Researcher: The target is a DUF4240 domain-containing protein from Bacillaceae: MTEKQMKQFEEALAKKLYKLDTEKHARSIGEAAYVDEETFFSPDFFLYARCLAVAKGKDFYEHVVKHPEAMPKDDEFEELLTLAAEAFEEKTKDEWDYVPSKDYETFSNERGWR

The starting antibody Fv, with heavy (HC) and light (LC) chains each numbered sequentially, is: VH: QVQLQQSRAELARPGASVKMSCKASGYNNIRAAMQWVKQRPGQALEWIGYIDHLNGFAKNNQKFKDKATLTADKSSSTAYMQLSSLTSDDSAVYYCARRLNRKSYWGQGTTLTVSS VL: DIVLTQSPAILSVTPGDSVSLSCRASQSINNYLHWYQQRSHESPRLLITYVSNLASGIPSRFSGNGSGTDFTLNINSVETEDFGMYFCQQRRIGPYTFGGGTKLEIK

This is the structural model for those sequences.
């Protein structure tokens, strides 16, 4: 992959993760699901569950966007987050510093959490 | 290269408050929540909570909700933890940490001693 | 809260020995179990993520296995720099919790 392709990959990933950052999706990830403001909820586990939904492919992702109940349950895929950075650092030996246009950290999609 | 630099050791009296810091350096684009961990001498690690400096969200372990207050300054890449109403049980080393996949970054620890 | 019970509490070995450290969870945490090393007077260091994935820069003499509730850290041919504390951590269900630790010490 070229450096341009690595940045394009990261940009697309950020947008897809941002799209899934909603309360409805967070309620459908299994035992660690969002319940209410009083109950512990792991922002990192939800981010990694969203990574898994993206990693399952285009058709699965597009289905889950429209049908939050189809989110993967009790599973995660953190490795997706670092894929572009690791490939860049392996190829160039330089530090990855690309910042995508969407903030995909849990709760960043404010409209999704009303 | 990411480094987490924590503030210097603290000596405090019971009932006081202290505020310690954790500055991230060596990168401008690291995203994510900063974790805070307590370790009393010779004991296991205890997770205090996290703070996400990008969106300001923080969440404490229930055991620490009235003890620890987590804040951050986005412009200086610095996370803070304030411990209130100190007792001798708060004497410990406090670490800030971040894990990104198969890499982890830990501060050097801030030792807090609470004595009368 | 999920309790992680590590055994043994202390493991005394000679350099060159191979050892296994146990971590048992009070309920299933699938594969969301991580291992840390802490040498005397140092910060913790990540060894393994998700049961079996070596962290960056960790030598291949370290390995992990297990699932559900029973997990093992293996050290093949212990070296002198390996002595210290070993902690498991679960990150499946909050609050995140650590085991009580196993001290690996020279016999």
């Amino acid at each position: 992959m070229t450096e341009k392709q690595m940045k394009q990959f990261e940009e697309a990933l950020a947008k897809k993760l941002y799209k899934l950052d909603t309360e409805k999706h967070a309620r459908s990830i299994g035992e660690a699901a969002y319940v209410d403001e009083e109950t512990f909820f792991s922002p990192d586990f939800f981010l990694y569950a969203r990574c898994l939904a993206v990693a399952k492919g285009k058709d699965f992702y597009e289905h889950v966007v429209k049908h939050p109940e189809a989110m993967p349950k009790d599973d995660e895929f953190e490795e997706l987050l670092t894929l572009a950075a690791e490939a860049f650092e392996e190829k160039t030996k330089d530090e990855w510093d690309y910042v995508p246009s969407k903030d995909y950290e849990t709760f960043s999609n404010e409209r999704g959490w009303r | 290269q990411v480094q987490l630099q924590q503030s210097r050791a603290e000596l405090a009296r019971p009932g006081a408050s202290v505020k310690m810091s954790c500055k991230a350096s060596g990168y401008n684009n690291i995203r994510a929540a900063m974790q805070w961990v307590k370790q009393r001498p010779g004991q296991a690690l205890e997770w205090i909570g996290y703070i996400d400096h990008l969106n300001g969200f923080a969440k404490n372990n229930q055991k620490f909700k009235d003890k620890a207050t987590l804040t951050a300054d986005k412009s200086s890449s610095t996370a803070y933890m304030q411990l209130s109403s100190l007792t001798s049980d708060d004497s410990a080393v406090y670490y800030c940490a971040r894990r990104l996949n198969r890499k982890s970054y830990w501060g050097q620890g801030t030792t807090l001693t609470v004595s009368s | 809260d999920i309790v992680l019970t590590q055994s043994p509490a202390i493991l005394s070995v000679t350099p060159g020995d191979s050892v296994s450290l146990s971590c048992r969870a009070s309920q299933s945490i699938n594969n969301y179990l991580h291992w840390y090393q802490q040498r005397s007077h140092e910060s913790p260091r990540l060894l393994i993520t998700y049961v079996s994935n070596l962290a960056s820069g960790i030598p291949s003499r370290f390995s992990g296995n297990g699932s559900g509730t029973d997990f093992t850290l293996n050290i093949n041919s212990v070296e002198t720099e390996d002595f210290g504390m070993y902690f498991c951590q679960q990150r499946r269900i909050g609050p995140y919790t650590f085991g009580g630790g196993t001290k690996l010490e020279i016999k």

Modeller: All structures and outcomes here are computed, not measured.

Researcher: The first step is LC G94E, at a glycine that grazes the target's Phe40. What happens?

Modeller: It is predicted to be very harmful. No reliable pose emerges. Glutamate may crowd this CDR-L3 position or be repelled by the acidic target.

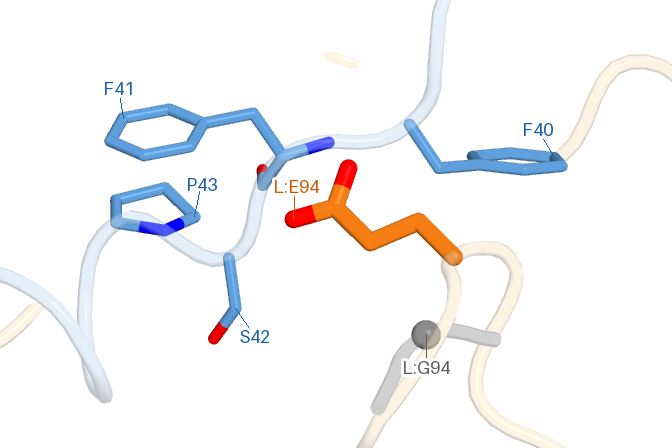
LC G94E near target Phe40 and Ser42, with the old side chain gray, the new one orange and target residues blue. Only one of the repeated predictions is pictured each time, with dashes for its possible hydrogen bonds; only those that persist from model to model count as bonds in the text.

Researcher: HC Arg31, in CDR-H1, rests against target Tyr104. What about R31E?

Modeller: The mutation is predicted to be strongly harmful, leaving the pose uncertain. Target Asp103 and Glu105 flank that tyrosine, so a long, positive side chain probably fits better than an acid.

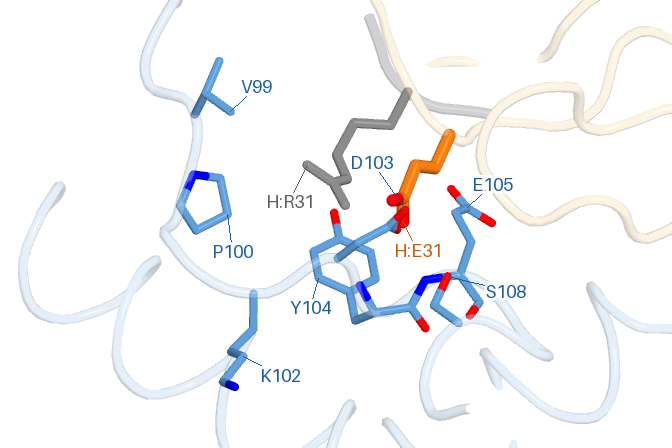
HC R31E, overlaid on the baseline pose, near target Asp103, Tyr104 and Glu105.

Researcher: Suppose HC R31S comes with HC F57S, replacing the arginine on target Tyr104 and a phenylalanine on target Phe107?

Modeller: Together they are predicted to be very harmful. The complex has no dependable arrangement. Serine is probably too small to cover either ring, though the two effects cannot be separated.

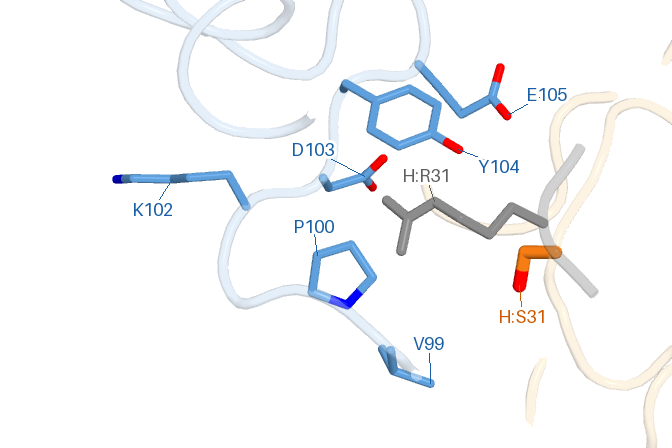
HC R31S, overlaid on the baseline pose, near target Tyr104 and Glu105.

Researcher: Next are HC K59T and LC R92T. The lysine touches target Phe40 and hydrogen-bonds to the Glu37 backbone; the arginine forms salt bridges with target Glu31 and Asp74.

Modeller: This pair is predicted to be severely harmful, with no trustworthy pose. Both threonines give up reach and positive charge, and either could be responsible.

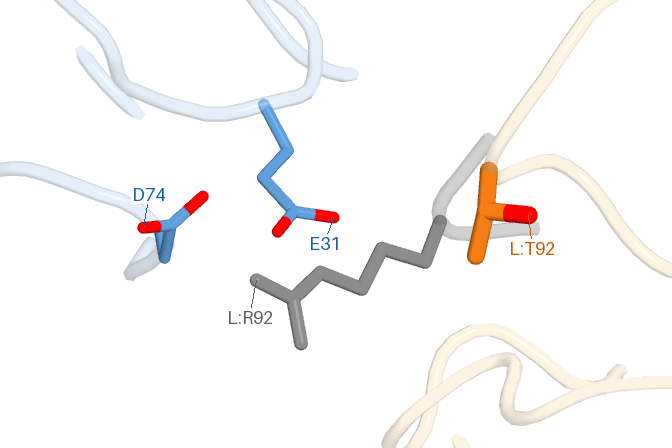
LC R92T with target Glu31 and Asp74.

Researcher: How about HC L100H, where the CDR-H3 leucine lies against target Thr82?

Modeller: It is predicted to be very harmful. The binder's placement becomes unclear. That target helix probably suits a flexible, nonpolar side chain better than a polar ring.

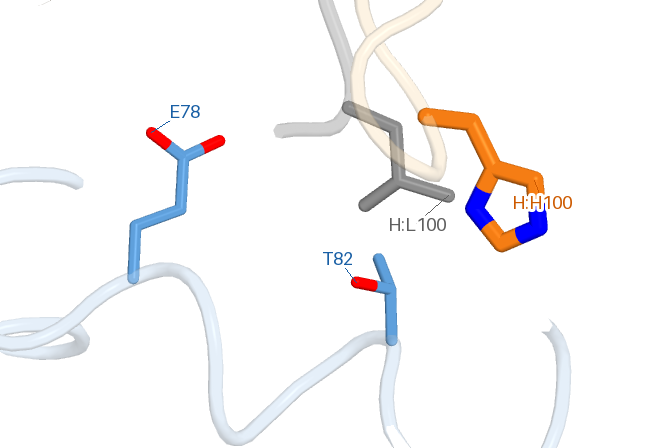
HC L100H, overlaid on the baseline pose, near target Glu78 and Thr82.

Researcher: And HC R31N, back at the arginine on target Tyr104?

Modeller: Asparagine is also predicted to be highly harmful, again without a convincing pose. Since even a neutral replacement fares badly, arginine's length, positive charge or both seem to matter.

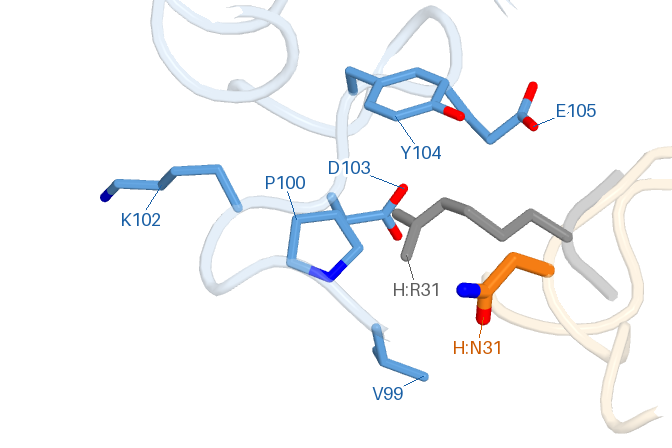
HC R31N, overlaid on the baseline pose, near target Asp103, Tyr104 and Glu105.

Researcher: What of HC Y27W with HC L54I? The tyrosine only brushes target Glu95, and the leucine skims target Asp103 and Glu105.

Modeller: The combination is predicted to be helpful and becomes the baseline. HC Ile54 settles against target Asp103, while HC Trp27 makes no lasting target contact. Closer packing or a reshaped CDR-H1 might contribute, but neither mutation is isolated.

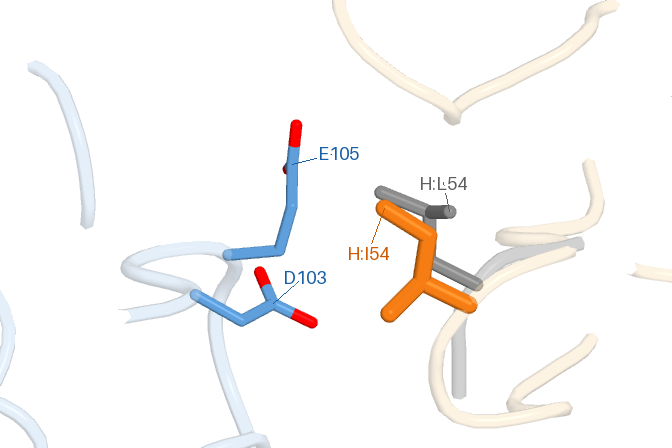
HC L54I with target Asp103 and Glu105.

Researcher: Now take HC G26Y and HC Y50A. The glycine has no stable target contact, and the tyrosine sits on target Pro43.

Modeller: They are predicted to be very harmful. No clear pose remains. Alanine would lose the favorable packing of an aromatic ring on proline, though replacing glycine could also strain CDR-H1.

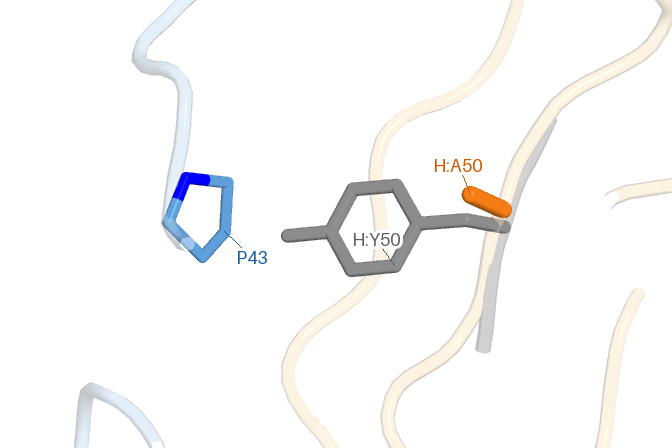
HC Y50A, overlaid on the baseline pose, near target Pro43.

Researcher: HC I54L restores leucine where isoleucine meets target Asp103. It comes with LC P95L, at a proline with no consistent target contact. How do they fare?

Modeller: This step is predicted to be very helpful, and both mutations enter the baseline. HC Leu54 keeps the Asp103 contact, and LC Leu95 packs on target Phe40, which HC Lys59 leaves. HC Arg31 gains a hydrogen bond to target Tyr48, and HC Ala33 meets target Glu105. Leucine against an aromatic ring is a plausible reason, although two mutations came together and contacts change elsewhere too.

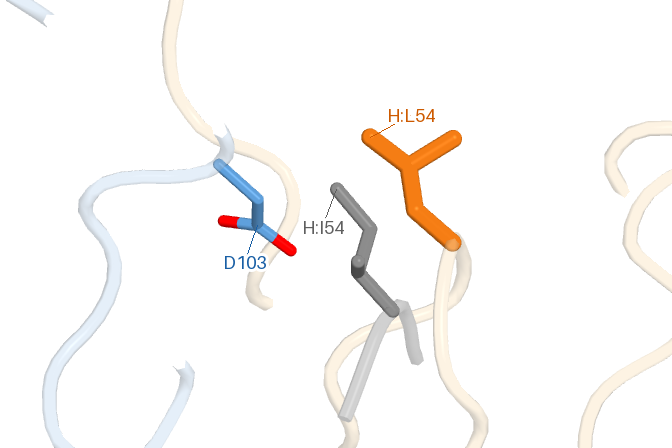
HC I54L with target Asp103.

Researcher: HC Arg99 forms a salt bridge with target Glu78. What does R99K do?

Modeller: It is predicted to be harmful. Lysine keeps the bridge, but the pose moves: HC Ala33 loses target Glu105, and the acidic HC Asp52 ends up near that glutamate. Arginine's reach and broad charged tip may help position the binder.

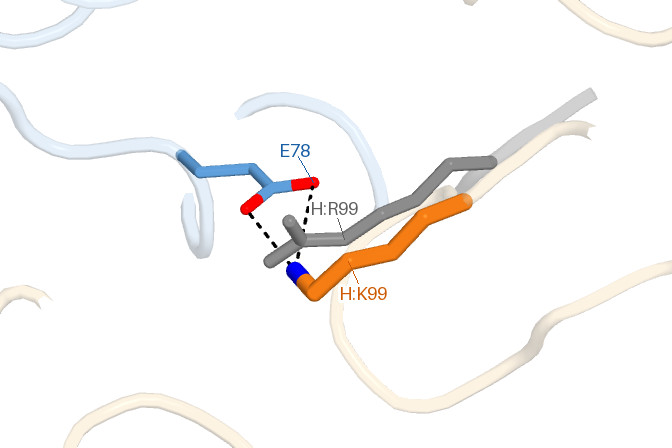
HC R99K with target Glu78.

Researcher: Consider LC R92Y. The arginine pairs with target Glu31 and Asp74 and also touches Phe45.

Modeller: That mutation is predicted to be helpful, so it joins the baseline. Tyrosine gives up the salt bridges but hydrogen-bonds to target Asp74 and packs on target Ala32 and Phe45. LC Ile93 also reaches that alanine, and LC Tyr32 that phenylalanine. A large side chain with a hydrogen-bonding tip seems more important here than charge, which also fits the result with threonine.

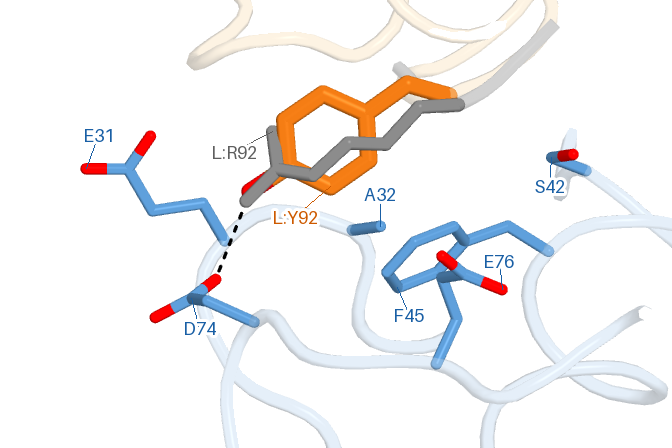
LC R92Y with target Glu31, Ala32, Phe45 and Asp74.

Researcher: What about HC A32I plus LC L95Y? The alanine's backbone hydrogen-bonds to target Glu105, and the leucine contacts target Phe40.

Modeller: The pair is predicted to be harmful. LC Tyr95 still meets Phe40, but HC Ile32 loses the backbone bond, and HC Arg31 loses target Asp44 and Leu47. Extra bulk at either position may displace CDR-H1.

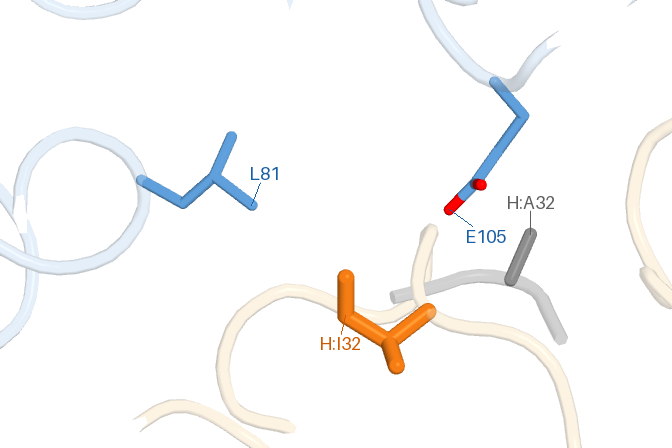
HC A32I, with the baseline overlaid on the new pose, near target Leu81 and Glu105.

Researcher: Then come HC D52N and HC N101R. The aspartate lies near target Asp103, touches Glu105 and hydrogen-bonds to Ser108. The asparagine contacts target Glu79 and hydrogen-bonds to Thr82 and, through its own backbone, Glu78.

Modeller: These are predicted to be very harmful. HC Arg101 keeps those hydrogen bonds and adds a salt bridge to target Glu86, while HC Asn52 removes a like-charge pairing but loses the Ser108 bond. HC Ala33 also loses target Glu105. The contacts do not explain so large a setback.

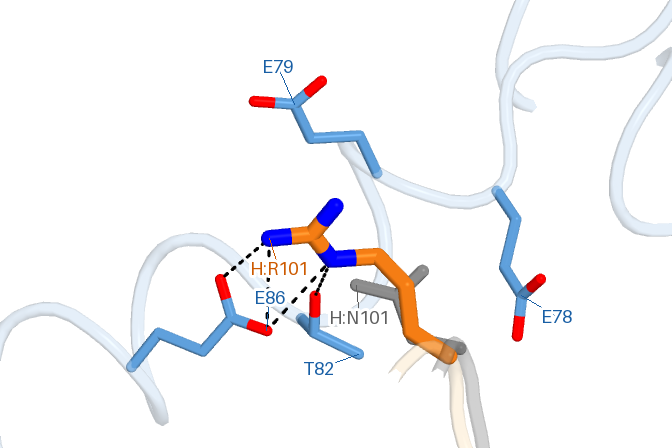
HC N101R with target Glu78, Glu79, Thr82 and Glu86.

Researcher: How does HC Y50V do with LC L95Y, changing the residues on target Pro43 and Phe40, respectively?

Modeller: The step is predicted to be strongly harmful. LC Tyr95 retains Phe40, but HC Val50 makes no sustained target contact, suggesting that valine, like alanine, is too short. HC Arg31 again loses target Asp44 and Leu47, so the shared L95Y may contribute.

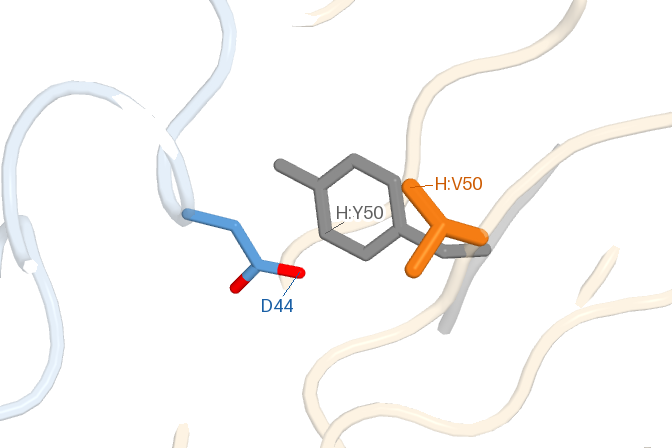
HC Y50V, with the baseline overlaid on the new pose, near target Asp44.

Researcher: And HC Y50K with LC Y50H? The HC tyrosine covers target Pro43; the LC one touches target Glu76 and hydrogen-bonds to Glu78.

Modeller: Jointly they are predicted to be very harmful, and the pose is unresolved. Lysine lacks a ring to lay on proline, and histidine may fall short of the glutamates. Either could be the cause.

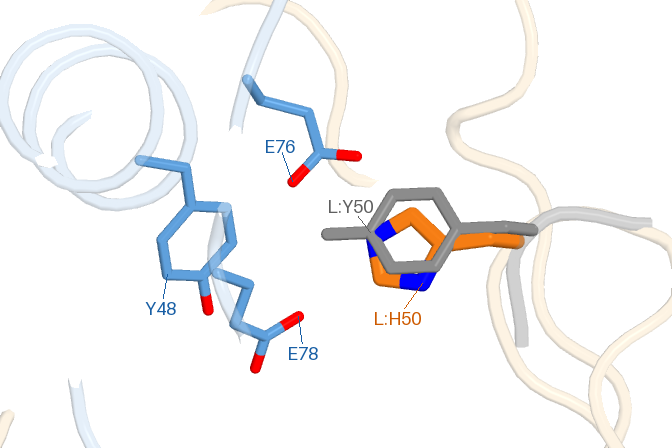
LC Y50H, overlaid on the baseline pose, near target Tyr48, Glu76 and Glu78.

Researcher: What happens with HC A33V and HC L54D, whose current residues rest on target Glu105 and Asp103, respectively?

Modeller: They are predicted to be severely harmful. No credible pose is found. Aspartate would face another acid, and valine may crowd a tight space, but their shares are unknown.

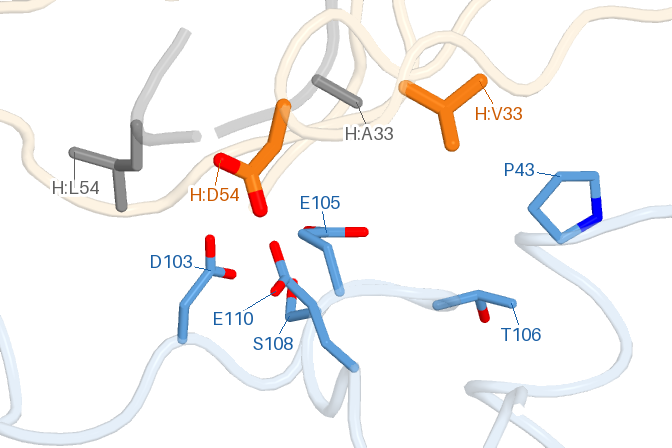
HC A33V and HC L54D near target Asp103, Glu105 and Thr106.

Researcher: Which design comes out best?

Modeller: The one carrying HC Y27W, LC P95L and LC R92Y. It is predicted to be far better than the start, with a confidently modelled interface: VH: QVQLQQSRAELARPGASVKMSCKASGWNNIRAAMQWVKQRPGQALEWIGYIDHLNGFAKNNQKFKDKATLTADKSSSTAYMQLSSLTSDDSAVYYCARRLNRKSYWGQGTTLTVSS VL: DIVLTQSPAILSVTPGDSVSLSCRASQSINNYLHWYQQRSHESPRLLITYVSNLASGIPSRFSGNGSGTDFTLNINSVETEDFGMYFCQQRYIGLYTFGGGTKLEIK

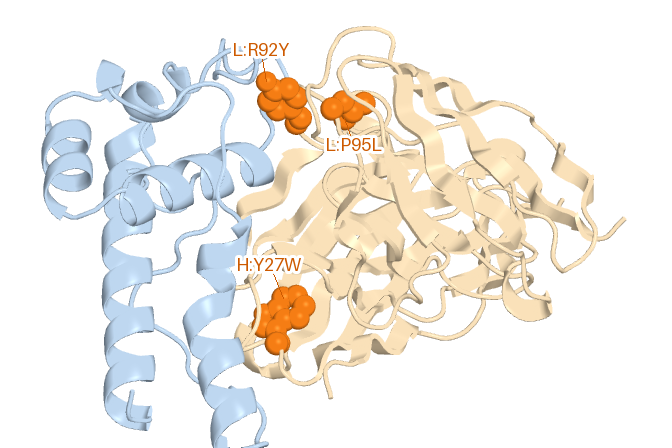
The final complex, with the target pale blue, the binder pale orange and side chains that differ from the start as orange spheres.

Researcher: So what does this target want from a binder?

Modeller: The predictions favor well-placed arginines against its acids: HC Arg31 at target Asp44 and Glu105, HC Arg99 at Glu78, and LC Arg91 at Asp44, though that last one is never varied.

They also favor covering its nonpolar patches, with LC Leu95 on target Phe40, HC Tyr50 on Pro43, HC Phe57 on Phe107, HC Leu100 on Leu81 and Thr82, and LC Tyr92 on Ala32 and Phe45. Hydrogen bonds from HC Asp52 to target Ser108, HC Asn101 to Thr82 and LC Tyr50 to Glu78 complete the fit.

They disfavor new acidic residues, a shorter side chain at HC Arg31 and a polar ring at HC Leu100. On evidence from paired mutations only, they also disfavor removing the interface aromatics or enlarging HC Ala32, HC Ala33 or LC Leu95. Even on this acidic target, an extra salt bridge does not guarantee a better predicted design.